# Side-chain replacements in a nanobody designed against an Ig-like domain

The target was the HYDIN/VesB/CFA65-like Ig-like domain-containing protein of Syntrophorhabdaceae bacterium PtaU1.Bin034.

Target sequence: MLGKHTLAPHEKTSLTIIFNTAGLPGPFRKTATMGTKNPDQGELEVTIQGTVKEAPCAKIKATPRRIDLGGVSEGTAVRRKLTIANTGTLPLIITRIFMKSTGAAVHAASAQKPMTIAAGSEQTIECVITADRPKGQYQDAIMFESNAKNAPKGGYVIMVRNDGG

Starting nanobody, numbered sequentially: EVQLVESGGGVVQPGGSLRLSCVASRIVFKDDAFAWYRQTPGNQRDWLATILDPDMFAYADSVKGRFTVSRDNAKNTVYLQMNSLRPEDTALYYCRDEEEEYWGQGTLVTVSS

The two are predicted to dock like this:
Amino acid sequence: MLGKHTLAPHEKTSLTIIFNTAGLPGPFRKTATMGTKNPDQGELEVTIQGTVKEAPCAKIKATPRRIDLGGVSEGTAVRRKLTIANTGTLPLIITRIFMKSTGAAVHAASAQKPMTIAAGSEQTIECVITADRPKGQYQDAIMFESNAKNAPKGGYVIMVRNDGG
Amino acid sequence: EVQLVESGGGVVQPGGSLRLSCVASRIVFKDDAFAWYRQTPGNQRDWLATILDPDMFAYADSVKGRFTVSRDNAKNTVYLQMNSLRPEDTALYYCRDEEEEYWGQGTLVTVSS
């Protein structure tokens, strides 16, 4: 924000730039451009750059990102393995692993018996997934309820198909 | 140092449409999962949609049927087509590369009469 829009000769003013770093860890570079009515001076640019330090948190990463149930008949339950890693610095606490379409749990983790993965560790689980649509028409997702900072409100999903390859 | 740039936000009347774009600054893109989120002041970001491949995507129930996510890998671009917009859709919209944990800077959508 400029303190004044018009300056007398040799007059000075201030520019206040406010940058909110909340939720945006990592390197940043912001540029503000000011034009003048004086054609000889052109535009002024101010660049602010630096690195926002990330606060300690849990982070989720799961492999594979894609599961194919193998073209099974509707109603067939299949077992698939999923490796869940905590790439953060605080314990990852998972209270539910479930199918988006139905809400059905695919693993026993619950709020009463959560799955906890220590920082920097991983755990392989077996998920039980029921195809609830015919082959080739099935597209669903596995969702996680957790304290992962990188997956607010259900963001990190594992995509599920029933194509048979 | 990968940067994501959202664009296409603006002011629109209820029932209107907007198409948001998210352009990656480098080609790191092809196999990454991308997601759209939105945020209102004082709240956490809400997940809207994720896309892994042009034919493999998921939506939050709140936007299913109204929003469509897509990607064009040749252009390093992810899109969010927003139809039947409501005042409740007013928010700052973010795109995110979930494999590299990069966030864009956001583009503002205002739905008002």

All structures and binding outcomes described here were computed rather than measured.

## Trial 1: Lys30→Glu + Phe57→Thr + Ala58→Ile

Lys30→Glu + Phe57→Thr + Ala58→Ile was expected to improve binding over the starting design. In CDR2, Ala58 had reached only target Met159, whereas isoleucine also met Lys100, Asp140 and Ala141. Position 57 kept its backbone hydrogen bond to target Gln139, and CDR1 position 30 had no stable contact with either side chain. Fuller packing at 58 was a plausible cause, though not isolated. All three replacements were carried forward.

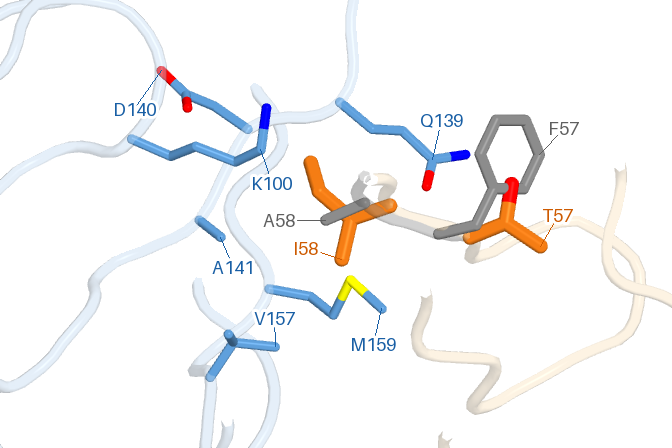
Ala58→Ile and Phe57→Thr near target Lys100, Gln139, Ala141 and Met159, with old side chains gray, new ones orange and target residues blue. The close-ups each come from a single predicted structure, whose polar contacts are dashed; the text counts only contacts that most of the models share.

## Trial 2: Tyr102→Asn

According to the prediction, the Tyr102→Asn variant bound about as well as the running best. This CDR3 tyrosine had only grazed target Pro25, so asparagine, which made no lasting contact, apparently gave up little. Tyrosine was retained.

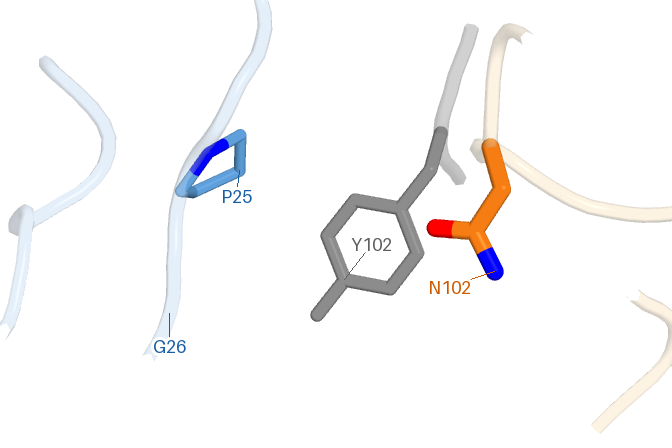
Tyr102→Asn beside target Pro25 and Gly26.

## Trial 3: Met56→Thr

The Met56→Thr mutant was predicted to bind about as avidly as the running best. In CDR2, methionine had lain against target Arg66, Met159 and Arg161. The shorter threonine kept only Met159, while binder Trp47 gained contact with target Gly154. Packing against the two arginines thus seemed dispensable, but the replacement was not adopted.

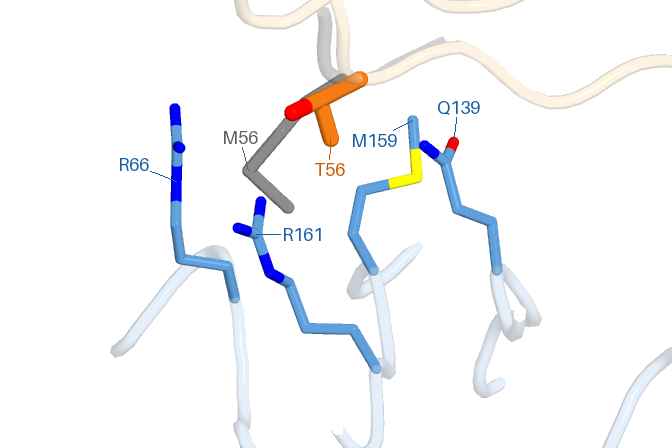
Met56→Thr among target Arg66, Met159 and Arg161.

## Trial 4: Tyr102→Ile

Tyr102→Ile was expected to weaken binding. Like asparagine, isoleucine lost the faint touch on target Pro25, and binder Arg96 even gained a hydrogen bond to the target's Asn150 backbone. The contacts did not explain why isoleucine fared worse, and tyrosine stayed.

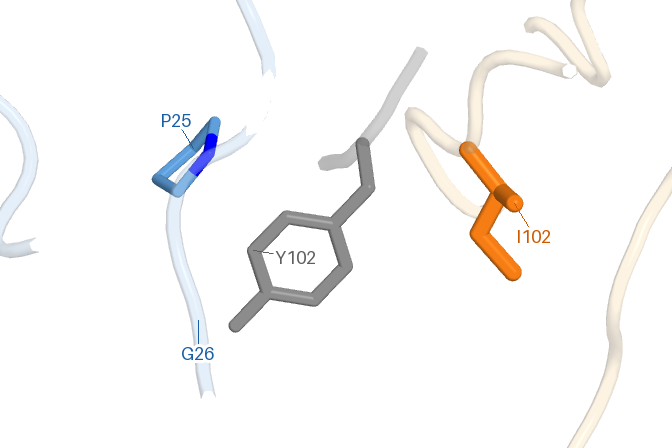
Tyr102→Ile beside target Pro25 and Gly26.

## Trial 5: Thr50→Leu + Asp53→Gly + Asp55→Asn

In the prediction, the Thr50→Leu + Asp53→Gly + Asp55→Asn variant bound far worse than the running best. Within CDR2, Leu50 kept target Val157 but lost Met159, Gly53 gave up a salt bridge to Arg66, and Asn55 lacked the earlier backbone hydrogen bonds to Gln139 and Arg161. Several framework contacts also disappeared. Removing two negative charges near target arginines may have been costly, although the effects could not be separated. The set was discarded.

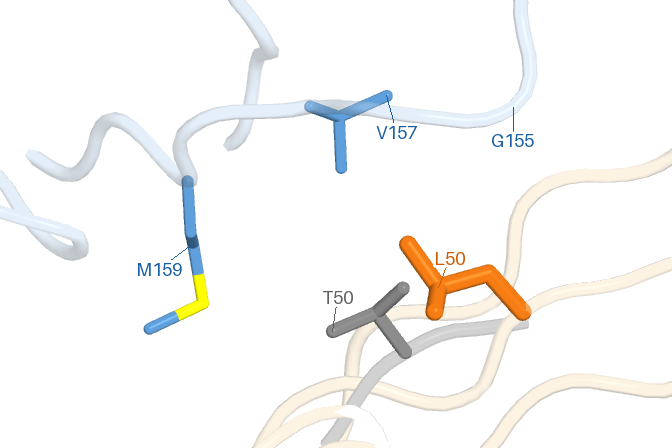
Thr50→Leu near target Gly155, Val157 and Met159.

## Trial 6: Ile51→Ser + Met56→Leu + Tyr59→Trp

The Ile51→Ser + Met56→Leu + Tyr59→Trp mutant was predicted to bind far less avidly than the running best. Leu56 exchanged the two target arginines for Gln139 while keeping Met159, and Trp59 preserved the backbone hydrogen bond to target Lys100. Despite some new contacts, binder Asp55 lost its bond to target Gln139, and binder Glu99 its salt bridge to Arg65. Position 51 touched the target in neither form, but a small polar serine might have deprived CDR2 of internal support. None of the three was kept.

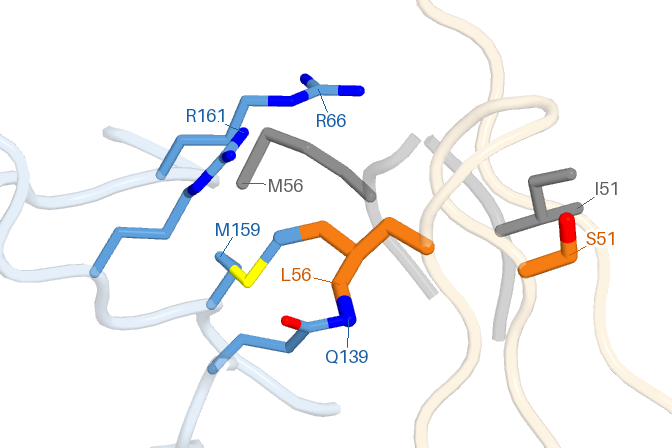
Met56→Leu and Ile51→Ser, with target Arg66, Gln139, Met159 and Arg161.

## Trial 7: Ile58→Val + Glu98→Gln + Glu99→Asp

Ile58→Val + Glu98→Gln + Glu99→Asp was expected to strengthen binding. Valine traded target Asp140 for the hydrophobic Val157. In CDR3, Glu98 had formed a salt bridge with target Arg65, whereas glutamine rested against Tyr156 and Val157 and hydrogen-bonded to the Val157 backbone. Asp99 kept its own bridge to Arg65, touched Lys61 without the former charge pairing, and added a hydrogen bond to Tyr156.

One acid therefore seemed sufficient for target Arg65, leaving its neighbor free to donate a hydrogen bond. The three replacements shared the credit and entered the running best.

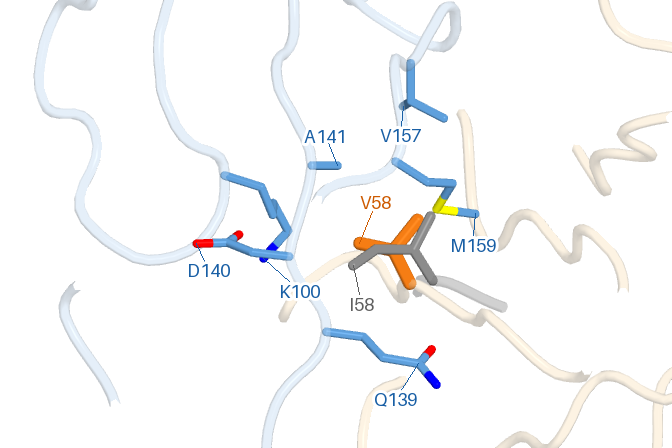
Ile58→Val among target Lys100, Ala141, Val157 and Met159.

## Trial 8: Asp31→Arg + Pro54→Met + Asp99→Glu

As modelled, the Asp31→Arg + Pro54→Met + Asp99→Glu variant bound worse than the running best. In CDR1, Arg31 lost the backbone hydrogen bond to target Arg65, and in CDR2, Met54 lost proline's marginal contact with Arg66. Glu99 still bonded to target Tyr156 and paired with both Lys61 and Arg65. A positive charge near this basic patch was one possible cause, and loss of the rigid proline another. The running best was unchanged.

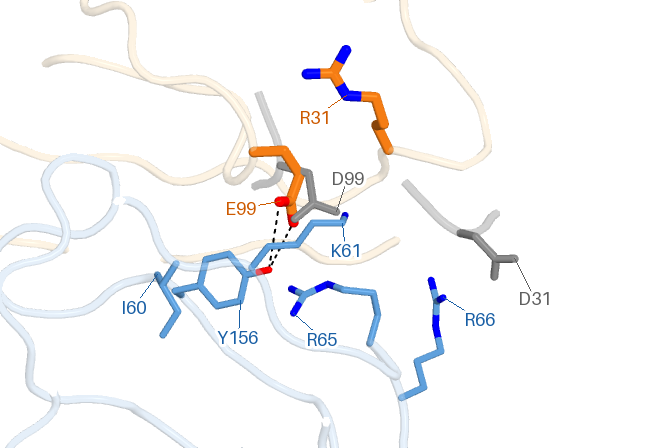
Asp99→Glu and Asp31→Arg near target Lys61, Arg65, Arg66 and Tyr156.

## Trial 9: Ala33→Leu

The Ala33→Leu mutant was predicted to bind much as the running best did. The larger CDR1 side chain met target Val157 instead of Arg65, while binder Thr50 and Arg96 lost packing against target Met159 and Asn150, respectively. Gains and losses may have cancelled, and alanine remained.

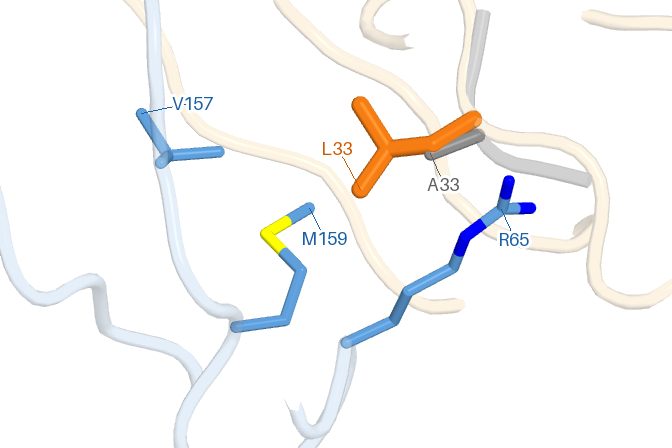
Ala33→Leu near target Arg65, Val157 and Met159.

## Trial 10: Glu101→Ile

Glu101→Ile was expected to improve binding. This CDR3 glutamate had formed a salt bridge with target Lys59 but also lay close to the negatively charged Glu54. Isoleucine nestled against both, as well as Lys149 and Asn150. Binder Gln98 gained a backbone hydrogen bond to target Asn150, and binder Tyr102 settled against Pro25. Relief of repulsion, together with packing along the hydrocarbon stems of the lysines, probably outweighed the lost bridge. The replacement was carried forward.

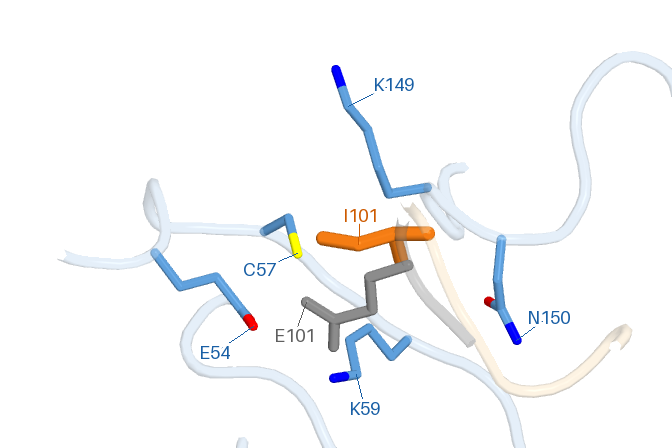
Glu101→Ile near target Glu54, Lys59, Lys149 and Asn150, with the old binder laid onto the new pose.

## Trial 11: Met56→Trp + Thr57→Ile + Asp99→Glu

According to the prediction, the Met56→Trp + Thr57→Ile + Asp99→Glu variant bound worse than the running best. Trp56 reached the same target residues as methionine, and Ile57 kept the backbone bond to Gln139. Glu99 held target Arg65 and Tyr156 but no longer touched Lys61. Binder Asp31, Tyr37 and Val58 each lost a contact, while Ile101 and Tyr102 each gained one. The bulkier side chains may have shifted the fit. Glu99 had now appeared in two unfavorable sets, though never alone, and this one was also dropped.

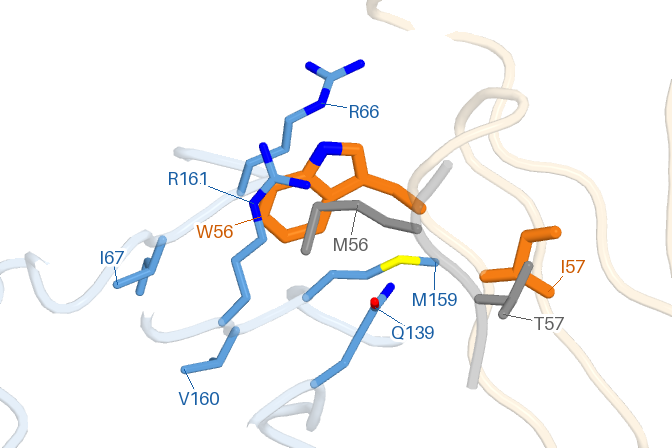
Met56→Trp and Thr57→Ile near target Arg66, Gln139, Met159 and Arg161.

## Trial 12: Asp99→Thr

The Asp99→Thr mutant was predicted to bind less avidly than the running best. Threonine merely brushed target Lys59 and Asn150, giving up the Arg65 salt bridge, the Tyr156 hydrogen bond and the Lys61 contact. Binder Gln98 turned its hydrogen bonding from target Val157 to Arg65 and Gly155. This single replacement suggested that a neutral hydroxyl could not stand in for the carboxylate, and aspartate was kept.

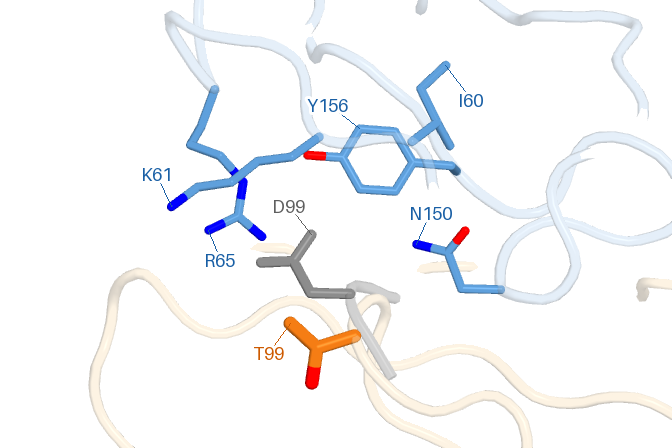
Asp99→Thr near target Lys61, Arg65, Asn150 and Tyr156.

## Trial 13: Glu100→Ser

Glu100→Ser was expected to leave binding essentially as it was. Both side chains only skimmed target Asn150, so this CDR3 charge, unlike its neighbor at 99, appeared to contribute little. Glutamate remained.

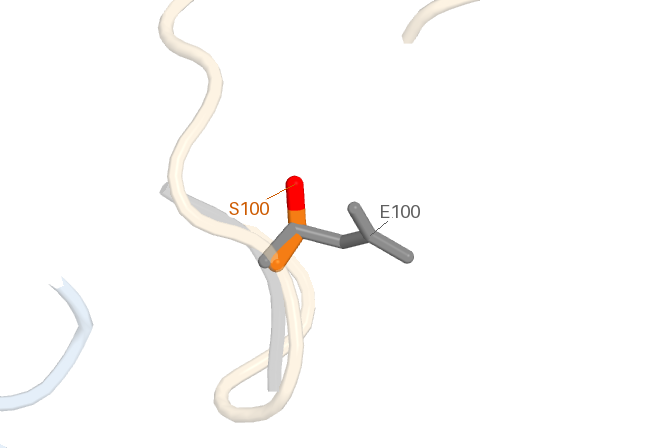
Glu100→Ser, with no target residue close enough to be drawn.

## Trial 14: Gln98→Tyr

In the prediction, the Gln98→Tyr variant bound far worse than the running best. Tyrosine preserved glutamine's contacts with target Asn150, Tyr156 and Val157 and added Pro152. Among other shifts, however, binder framework Tyr37 lost both Pro152 and its hydrogen bond to the target's Gly155 backbone, and binder Asp46 lost its salt bridge to Lys153. The ring probably crowded the framework away from this target loop. Glutamine was retained.

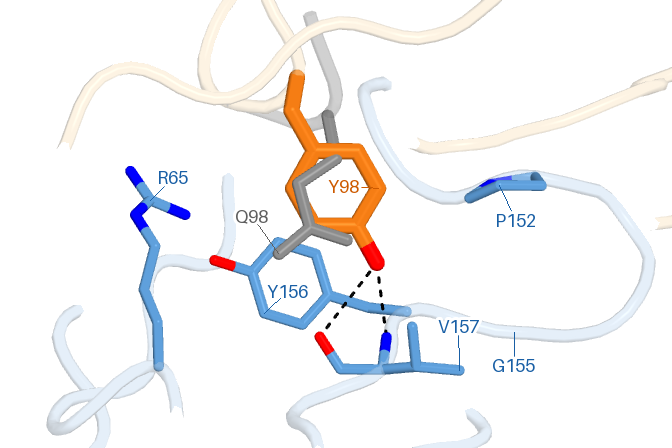
Gln98→Tyr near target Pro152, Gly155, Tyr156 and Val157.

## Trial 15: Gln98→Phe + Asp99→Tyr + Tyr102→Thr

The Gln98→Phe + Asp99→Tyr + Tyr102→Thr mutant was predicted to bind far less avidly than the running best. Phe98 lay against target Gly155 and Tyr156 but could not hydrogen-bond to Val157. Tyr99 kept only target Lys61, and Thr102 lost Leu24 and Pro25. Binder Tyr37 again lost its bond to target Gly155, and binder Thr50 its packing. The result agreed with the earlier penalties for a ring at 98 and a neutral residue at 99, and the set was discarded.

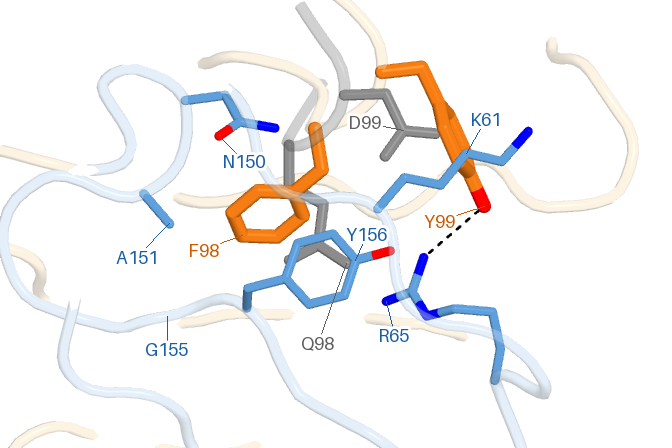
Gln98→Phe and Asp99→Tyr near target Lys61, Arg65, Gly155 and Tyr156, with the old binder laid onto the new pose.

## What the predictions favored for this target

The best design came from trial 10 and carried Lys30→Glu + Phe57→Thr + Ala58→Val + Glu98→Gln + Glu99→Asp + Glu101→Ile. It was predicted to bind far better than the starting nanobody, with a confidently modelled interface.

Final nanobody: EVQLVESGGGVVQPGGSLRLSCVASRIVFEDDAFAWYRQTPGNQRDWLATILDPDMTVYADSVKGRFTVSRDNAKNTVYLQMNSLRPEDTALYYCRDQDEIYWGQGTLVTVSS

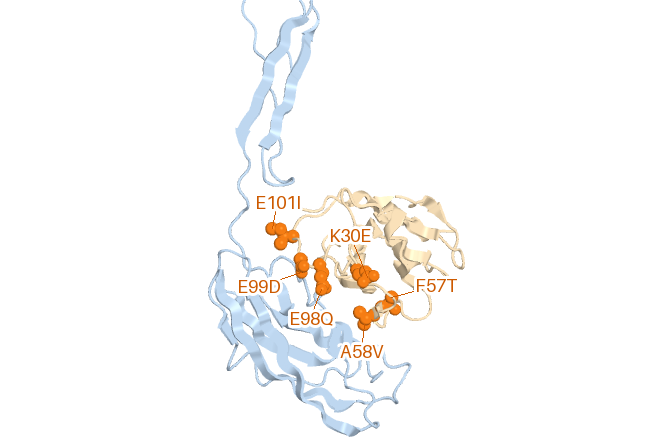
The final complex, with the target pale blue, the binder pale orange and side chains differing from the start as orange spheres.

The clearest predicted preferences lay in CDR3: a slim polar glutamine at binder position 98 for the target's Val157 backbone, an aspartate at 99 for Arg65 and Tyr156, and a hydrophobic isoleucine at 101 beside Glu54, Lys59 and Lys149. In CDR2, the favored designs had a branched aliphatic residue at 58 against target Ala141 and Met159, and retained Asp53 and Asp55, although none of these was tested alone. Framework Tyr37, Asp46, Trp47 and Asp61 completed the interface, engaging target Pro152, Lys153, Met143 and Lys100, respectively.

The predictions tolerated binder Leu33, Thr56 and Ser100, as well as Asn102 when tried before Ile101 was introduced. They argued against an aromatic ring at 98, loss of the acid at 99, an acid at 101 next to target Glu54, isoleucine at 102 and, less certainly, added positive charge facing target Arg65 and Arg66.